User: The target is a DUF1320 domain-containing protein. What site does this 64-residue minibinder face?

Target: MFASAAQVINKIGINLLLQFVSGKFGDVADYDNQPQAIDIQTALQNTPQTQLQQQISDWYHESDKTVTALITGYVARFSLTQADITASVLPGIYIDLMQYELCINTADEDISDKRNFAIRQLDKVSKGVIQIKTNTHTQSTTAMRTRKVMSSFDLGRF

Starting binder: SYAARYPGVPDDPALQERFLEEVQRRLAAPEGQDYFEVEAEVARENGYTPEQLRYAVYARIDLL

Backbone model:
């Protein structure tokens, strides 16, 4: 996958996530039952224990499915392994897209601009402007631009 | 420019190019470093946050 839940929390920030979770799932009439940071941490990284945590978990997983499908649409032709993905710019792009998806209730121009910037990078990846390592012979020319740091052993011997 | 939109992102094209090259060099290394480790390491070594480093690399890629 592109990034773990721990990486999503670390890169987006627990305070920003809590702001949107509280707006989405908070009940102003029940202030003793408002979302806390532990609810986000449990819902995303562990097994949900409450209805609130389950709602947060479902929301996170639907966002992940949406972003994963979007990225996959751009890069499916490369037949990337998990190692290829982890050693590419795709995890960074995923974080920016997840921030937008998790915060879709916002008119925040900064978050929208980050999404648009990430989409442009993803488009450049799909067009072969930025190399992602592949393990198939038929894609070696698509990957050539950044190959000077890859040994000829990795691709030139296939 | 992206530097005006996102404070602290280096706006020097030569520096952005060095960052893209360094990130890709480390990602291609046999040790198999993951992207977030590379991002954090390059950022720290050069006095930037990981996010500033990422957008400097994006800015270089955007020109390609």
């Amino acid at each position: 996958m592109f990034a773990s839940a721990a990486q999503v929390i670390n890169k987006i920030g627990i305070n920003l996530l809590l702001q949107f979770v509280s707006g989405k799932f908070g009940d102003v009439a029940d202030y003793d039952n408002q979302p806390q940071a532990i609810d986000i941490q449990t819902a995303l990284q562990n097994t949900p224990q409450t209805q609130l945590q389950q709602q947060i978990s479902d929301w996170y997983h639907e966002s992940d499915k949406t972003v994963t499908a979007l990225i996959t649409g751009y890069v499916a032709r490369f037949s990337l392994t998990q190692a290829d993905i982890t050693a590419s710019v795709l995890p960074g792009i995923y974080i920016d897209l997840m921030q937008y998806e998790l915060c879709i209730n916002t008119a925040d121009e900064d978050i929208s601009d980050k999404r648009n910037f990430a989409i442009r990078q993803l488009d450049k990846v799909s067009k072969g402007v930025i190399q992602i390592k592949t393990n198939t012979h038929t894609q070696s020319t698509t990957a050539m631009r950044t190959r000077k740091v890859m040994s000829s052993f990795d691709l030139g011997r296939f | 420019s992206y530097a005006a939109r996102y404070p602290g992102v280096p706006d020097d094209p030569a520096l952005q190019e060095r960052f893209l090259e360094e990130v890709q060099r480390r990602l291609a290394a046999p040790e198999g470093q993951d992207y977030f480790e590379v991002e954090a390491e390059v950022a720290r070594e050069n006095g930037y946050t990981p996010e500033q480093l990422r957008y400097a690399v994006y800015a270089r890629i955007d020109l390609l």

Reply: It faces a mostly helical surface, where the target's nonpolar Pro91, Ile93, Phe117 and Ile130 lie among charged residues such as Lys11, Asp96 and Lys114. All structures and effects here are a model's predictions, plausible but unverified by experiment. Each step mutates the best binder so far, the parent, and is compared with it. Contact partners named for a binder residue always belong to the target.

User: What about Leu27 to Phe, Tyr58 to Gln and Leu64 to Gln?

Reply: Leu27 in helix 1 touches Ala87 and Ser88, and the terminal Leu64 meets Lys124 and Val129. Tyr58 in helix 3 lies against Ile93, Phe117 and Gln121, hydrogen-bonding to Asp96 and the target backbone. The combination is predicted to be very harmful. No reliable binding pose emerges, and no single mutation can be blamed.

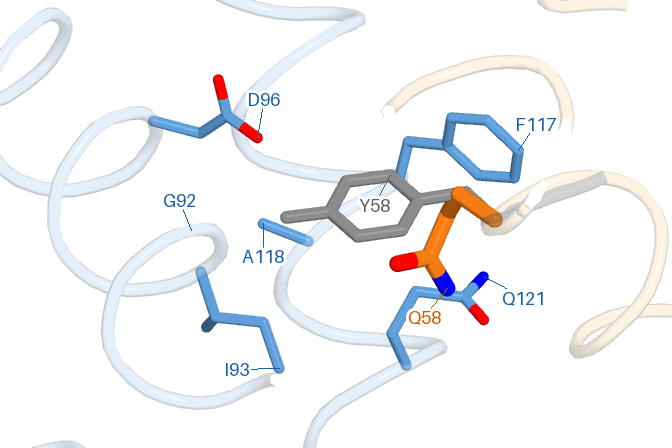
Tyr58 to Gln near target Ile93, Asp96 and Phe117, with the old side chain gray, the new one orange and target residues blue. These views use one predicted model apiece and draw its polar contacts as dashes; the text counts only contacts that most of the models share.

User: And Tyr58 to Glu alone?

Reply: Replacing that same ring against Ile93 and Phe117 is expected to hurt badly. The binder has no clear placement, probably because a negative charge suits neither these nonpolar neighbors nor Asp96.

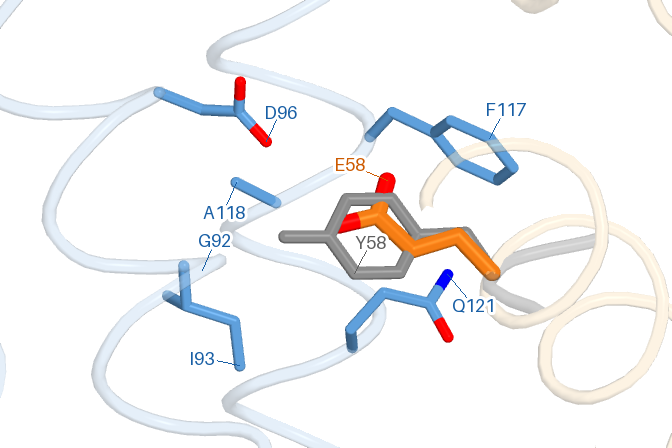
Tyr58 to Glu beside target Ile93, Asp96 and Phe117.

User: Tyr2 to Trp, Glu39 to Ile and Glu51 to Ser?

Reply: Tyr2 in the opening loop rests on Phe117. Glu39 in helix 2 and Glu51 in helix 3 form salt bridges with Lys11 and Lys114, respectively. This step is predicted to be strongly harmful. The pose becomes uncertain, perhaps partly because both bridges are removed.

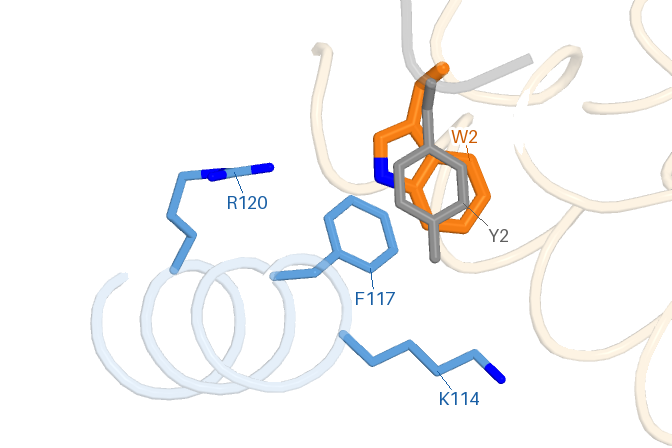
Tyr2 to Trp near target Lys114, Phe117 and Arg120.

User: How about Arg5 to Glu, Tyr35 to Gln and Glu39 to Gln?

Reply: Loop residue Arg5 pairs with Glu109 and Asp113, and Glu39 with Lys11. Tyr35 in helix 2 covers Ser88, Val89, Pro91 and Gly92. These mutations are expected to hurt greatly. No convincing complex forms, plausibly through lost charge pairing and aromatic packing.

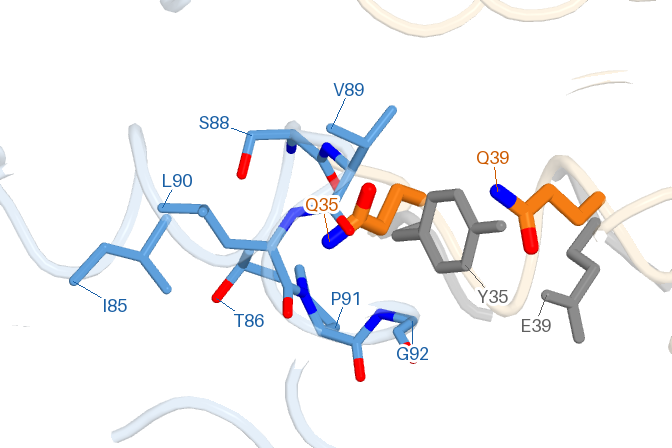
Tyr35 to Gln and Glu39 to Gln, with target Thr86, Val89 and Pro91.

User: What does Tyr2 to Asn do?

Reply: It removes the loop's ring from Phe117, which is predicted to be very helpful. Asn2 only grazes Phe117 and Arg120, so the contacts don't explain the gain. This design becomes the parent.

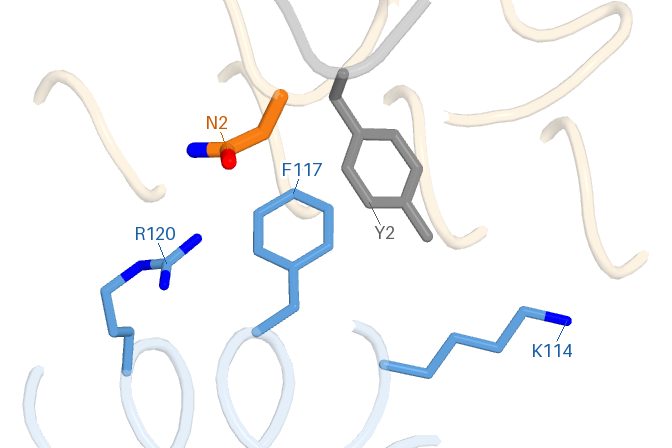
Tyr2 to Asn near target Lys114, Phe117 and Arg120.

User: Gln33 to Arg, Tyr58 to Phe and Leu63 to Lys?

Reply: Loop residue Gln33 brushes Ala87, Tyr58 hydrogen-bonds to Gly92, Ile93 and Asp96, and Leu63 in helix 3 has no lasting partner. The step is expected to help, and all three mutations enter the parent. Phe58 gives up those bonds but fits against Gly92, Ile93, Phe117 and Gln121, suggesting the hydroxyl is dispensable. Arg33 and Lys63 make little or no contact, while binder Gln24 gains a hydrogen bond to the Gln131 backbone. Credit cannot be assigned individually.

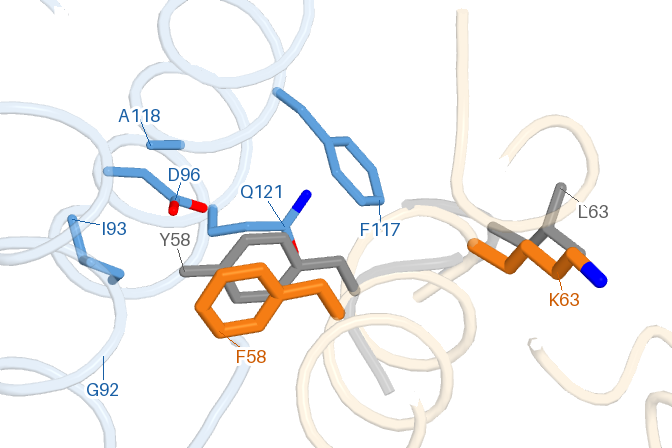
Tyr58 to Phe and Leu63 to Lys, with target Ile93, Phe117 and Gln121.

User: And Phe58 to Leu?

Reply: Phe58 reaches from Gly92 and Ile93 to Phe117 and Gln121. Shrinking it is predicted to be highly harmful. Leucine keeps only the latter pair and the binder shifts, so spanning this site probably takes a ring.

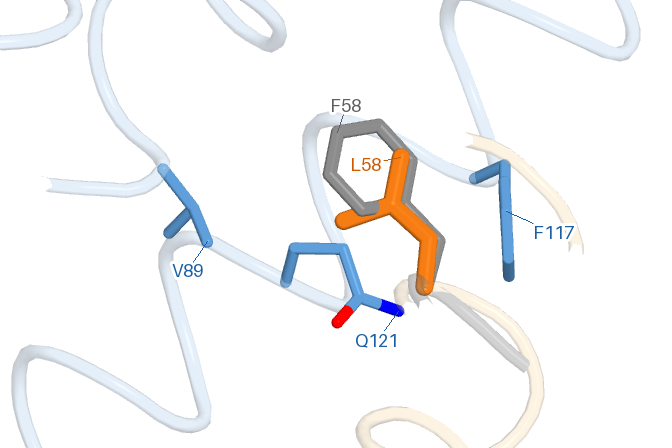
Phe58 to Leu with target Val89, Phe117 and Gln121.

User: Phe36 to Tyr with Phe58 to Tyr?

Reply: Phe36 in helix 2 nestles among Ala3, Gln7, Lys11, Pro91 and Ile95, and Phe58 against Ile93 and Phe117. Adding both hydroxyls is expected to hurt severely, leaving no dependable pose. Earlier parents accommodate Tyr58, so suspicion falls on position 36.

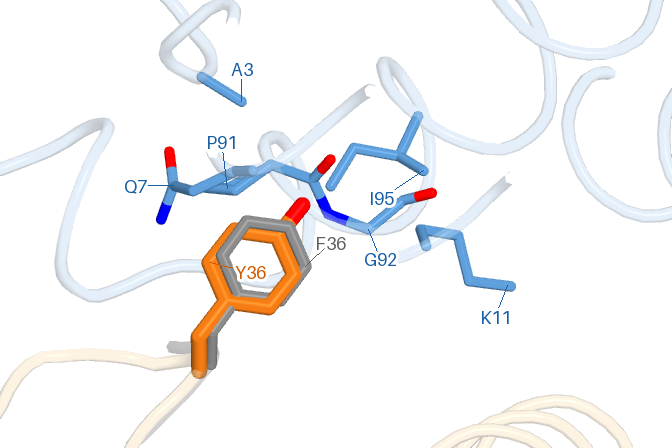
Phe36 to Tyr among target Ala3, Gln7, Pro91 and Ile95.

User: What about Tyr55 to Thr?

Reply: Tyr55 in helix 3 hydrogen-bonds to Asp96 and leans on Lys114 and Phe117. The mutation is predicted to be harmful. Threonine merely skims Phe117 and is probably too short to reach Asp96.

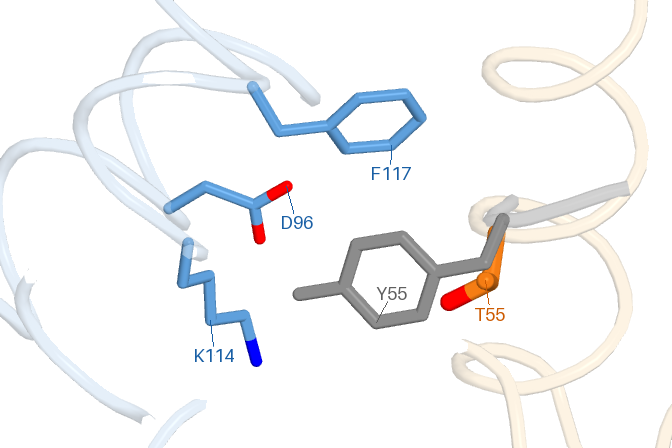
Tyr55 to Thr beside target Asp96, Lys114 and Phe117.

User: And Phe36 to Tyr by itself?

Reply: Altering only the ring beside Pro91 and Ile95 is expected to hurt greatly. One hydroxyl is enough to unsettle the pose, suggesting a snug pocket that disfavors polar groups.

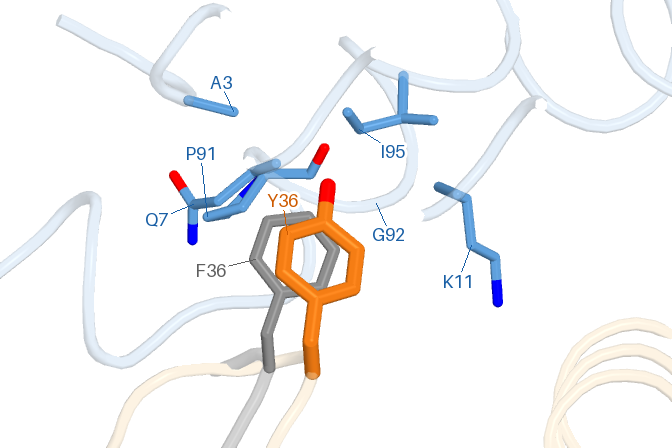
Phe36 to Tyr near target Gln7, Lys11, Pro91 and Ile95.

User: Phe36 to Asp and Asp62 to Ser?

Reply: Phe36 fills that pocket. Asp62 in helix 3 forms a salt bridge with Arg120, touches Phe117 and makes backbone hydrogen bonds with Gln121 and Lys124. The pair is predicted to be very harmful. No clear pose remains, and either a buried charge or the lost bridge could contribute.

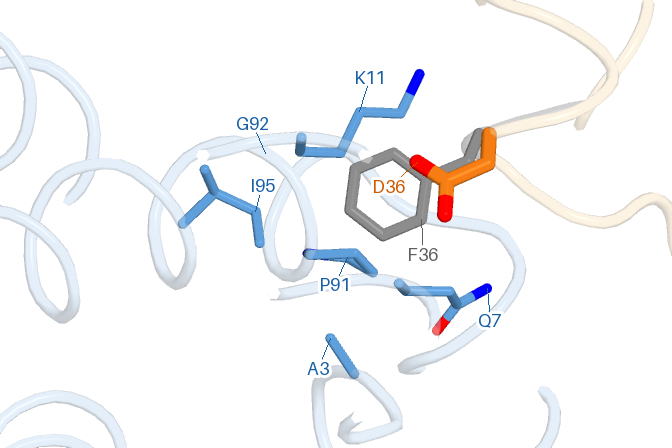
Phe36 to Asp among target Ala3, Lys11, Pro91 and Ile95.

User: How do Ala3 to Val and Asp62 to Trp fare?

Reply: The binder's Ala3, in the opening loop, has no regular contact, while Asp62 pairs with Arg120. This step is expected to hurt badly. The binder cannot be placed reliably, possibly because a bulky ring replaces a compact salt-bridging group.

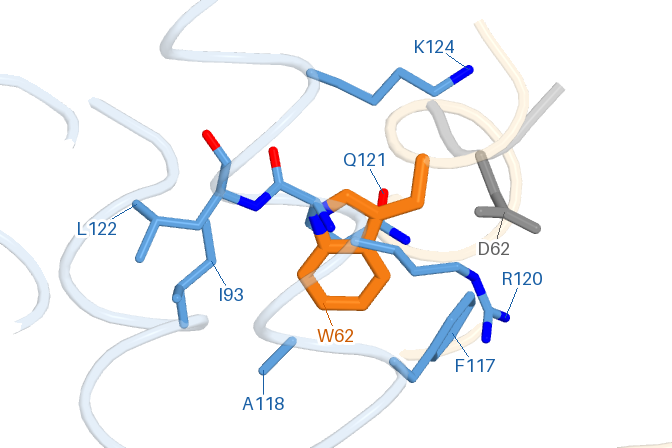
Asp62 to Trp near target Phe117, Arg120 and Lys124.

User: Phe36 to Ser?

Reply: Taking the ring away from Pro91 and Ile95 is predicted to be severely harmful. The pose is again unresolved, likely because small, polar serine leaves the pocket unfilled.

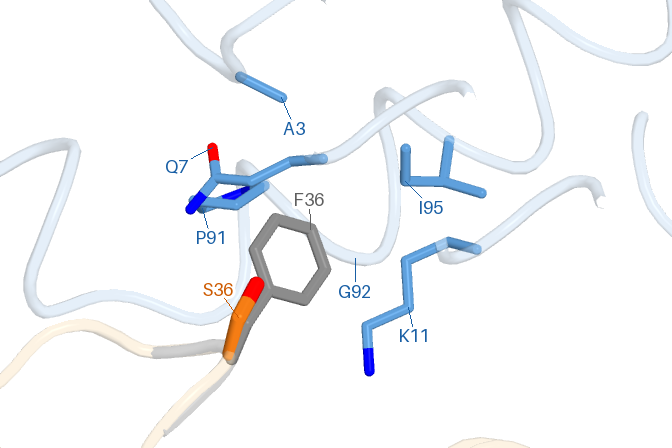
Phe36 to Ser among target Gln7, Pro91 and Ile95.

User: What of Ala3 to Gly, Tyr55 to Leu and Ile61 to Ala?

Reply: Binder Ala3 lacks a partner, Tyr55 bonds to Asp96, and Ile61 in helix 3 touches Gln121, Lys124 and Ile130. Together the mutations are expected to hurt considerably. Gly3 stays unengaged, Leu55 keeps Lys114 and Phe117 but loses Asp96, and Ala61 retains only Ile130. Both losses may matter.

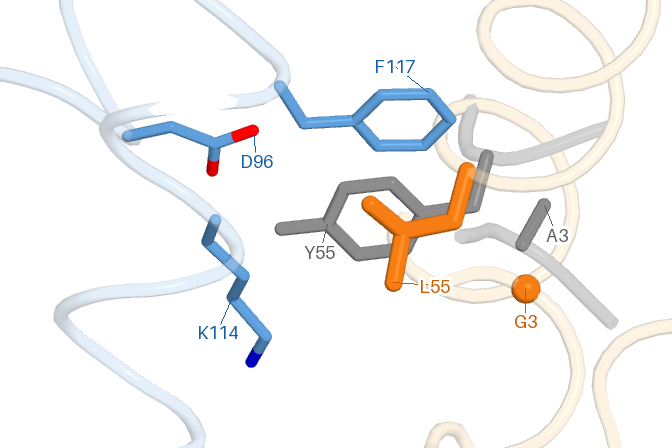
Tyr55 to Leu and Ala3 to Gly, with target Asp96, Lys114 and Phe117.

User: Leu27 to Ile, Asp34 to Val and Tyr55 to Lys?

Reply: Leu27 meets Ala87 and Ser88, loop residue Asp34 touches Thr86, and Tyr55 contacts Asp96, Lys114 and Phe117. The set is predicted to be very harmful, with no trustworthy pose. Repulsion between binder Lys55 and target Lys114 is one possible cause.

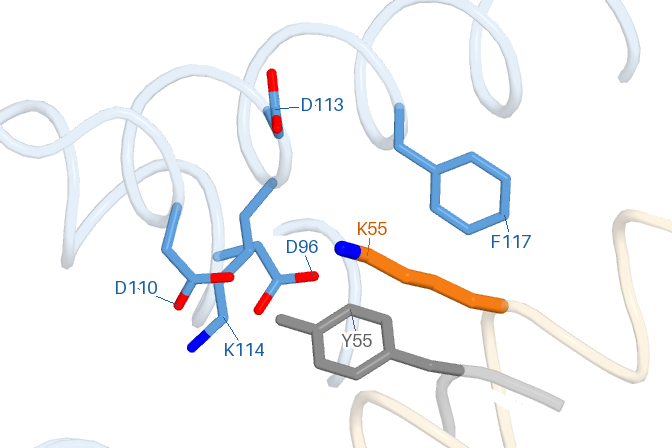
Tyr55 to Lys near target Asp96, Asp113, Lys114 and Phe117.

User: And Arg5 to Lys with Lys63 to Tyr?

Reply: Arg5 forms a salt bridge with Asp113, and Lys63 has no consistent contact. The step is expected to hurt. Lys5 loses the bridge and Tyr63 only brushes Lys124, so charge alone may not replace arginine's reach.

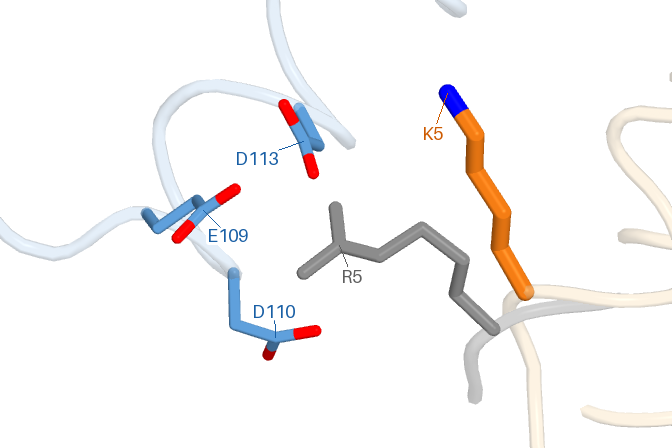
Arg5 to Lys beside target Glu109, Asp110 and Asp113.

User: Gln24 to Met?

Reply: Gln24 in helix 1 touches Ile130 and bonds to the Gln131 backbone. The mutation is predicted to be harmless but no real gain, so the parent stays. Met24 keeps only the Ile130 contact, suggesting the hydrogen bond is not essential.

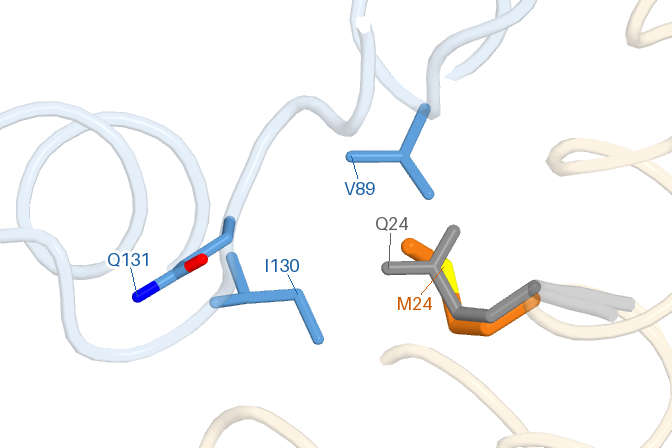
Gln24 to Met near target Val89, Ile130 and Gln131.

User: What about Ala28 to Arg and Tyr55 to His?

Reply: Ala28 in helix 1 has no stable partner, while Tyr55 bonds to Asp96 and rests on Lys114 and Phe117. The pair is expected to help, and both carry forward. His55 keeps the Asp96 bond, Arg28 grazes Gln131, and binder Arg5 now lies against Lys114 and Phe117, though Glu51 loses its salt bridge. The smaller ring may make room for Arg5, but neither mutation is tested alone.

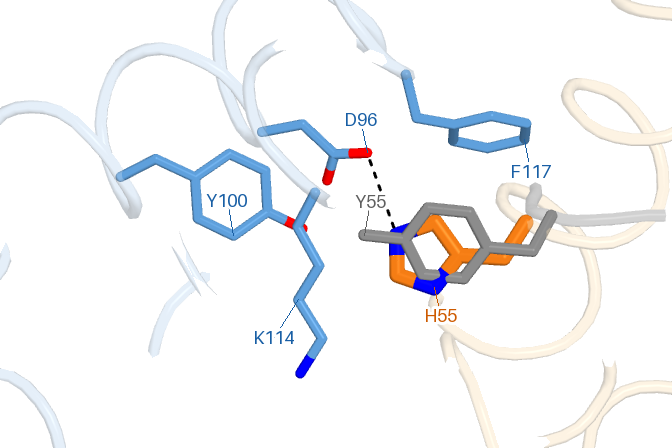
Tyr55 to His beside target Asp96, Tyr100, Lys114 and Phe117.

User: Which design is best overall?

Reply: The one carrying Tyr2 to Asn, Ala28 to Arg, Gln33 to Arg, Tyr55 to His, Tyr58 to Phe and Leu63 to Lys. Together they are predicted to be very helpful relative to the start, and the interface is modelled with confidence.

Final binder: SNAARYPGVPDDPALQERFLEEVQRRLRAPEGRDYFEVEAEVARENGYTPEQLRHAVFARIDKL

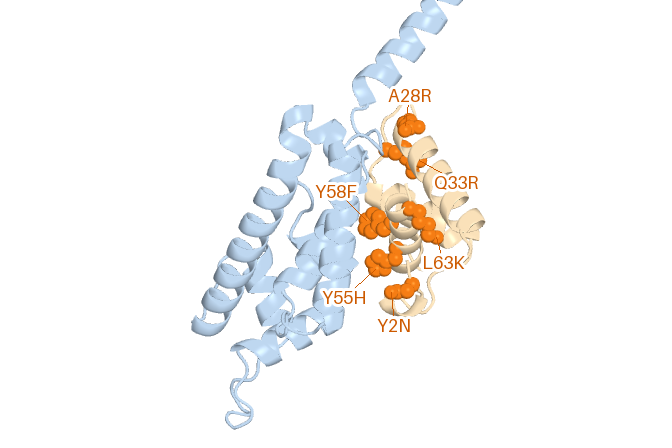
The final complex, with the target pale blue, the binder pale orange and side chains that differ from the start as orange spheres.

User: What does this target want from a binder?

Reply: The predictions favor two phenylalanines: Phe36 in the pocket by target Pro91 and Ile95, and Phe58 across target Ile93 and Phe117. Position 58 also accepts tyrosine, but leucine and glutamate fare poorly there, as do tyrosine and serine at 36. Position 55 appears to need a side chain that can hydrogen-bond to Asp96, such as histidine or tyrosine, and position 2 prefers asparagine to tyrosine.

Less certainly, since the evidence comes from combined mutations, they favor keeping the packing of binder Tyr35 and Ile61, and the salt bridges from Arg5 to target Asp113, Glu39 to Lys11 and Asp62 to Arg120. Above all, they argue against shrinking the two phenylalanines or putting a negative charge in their place.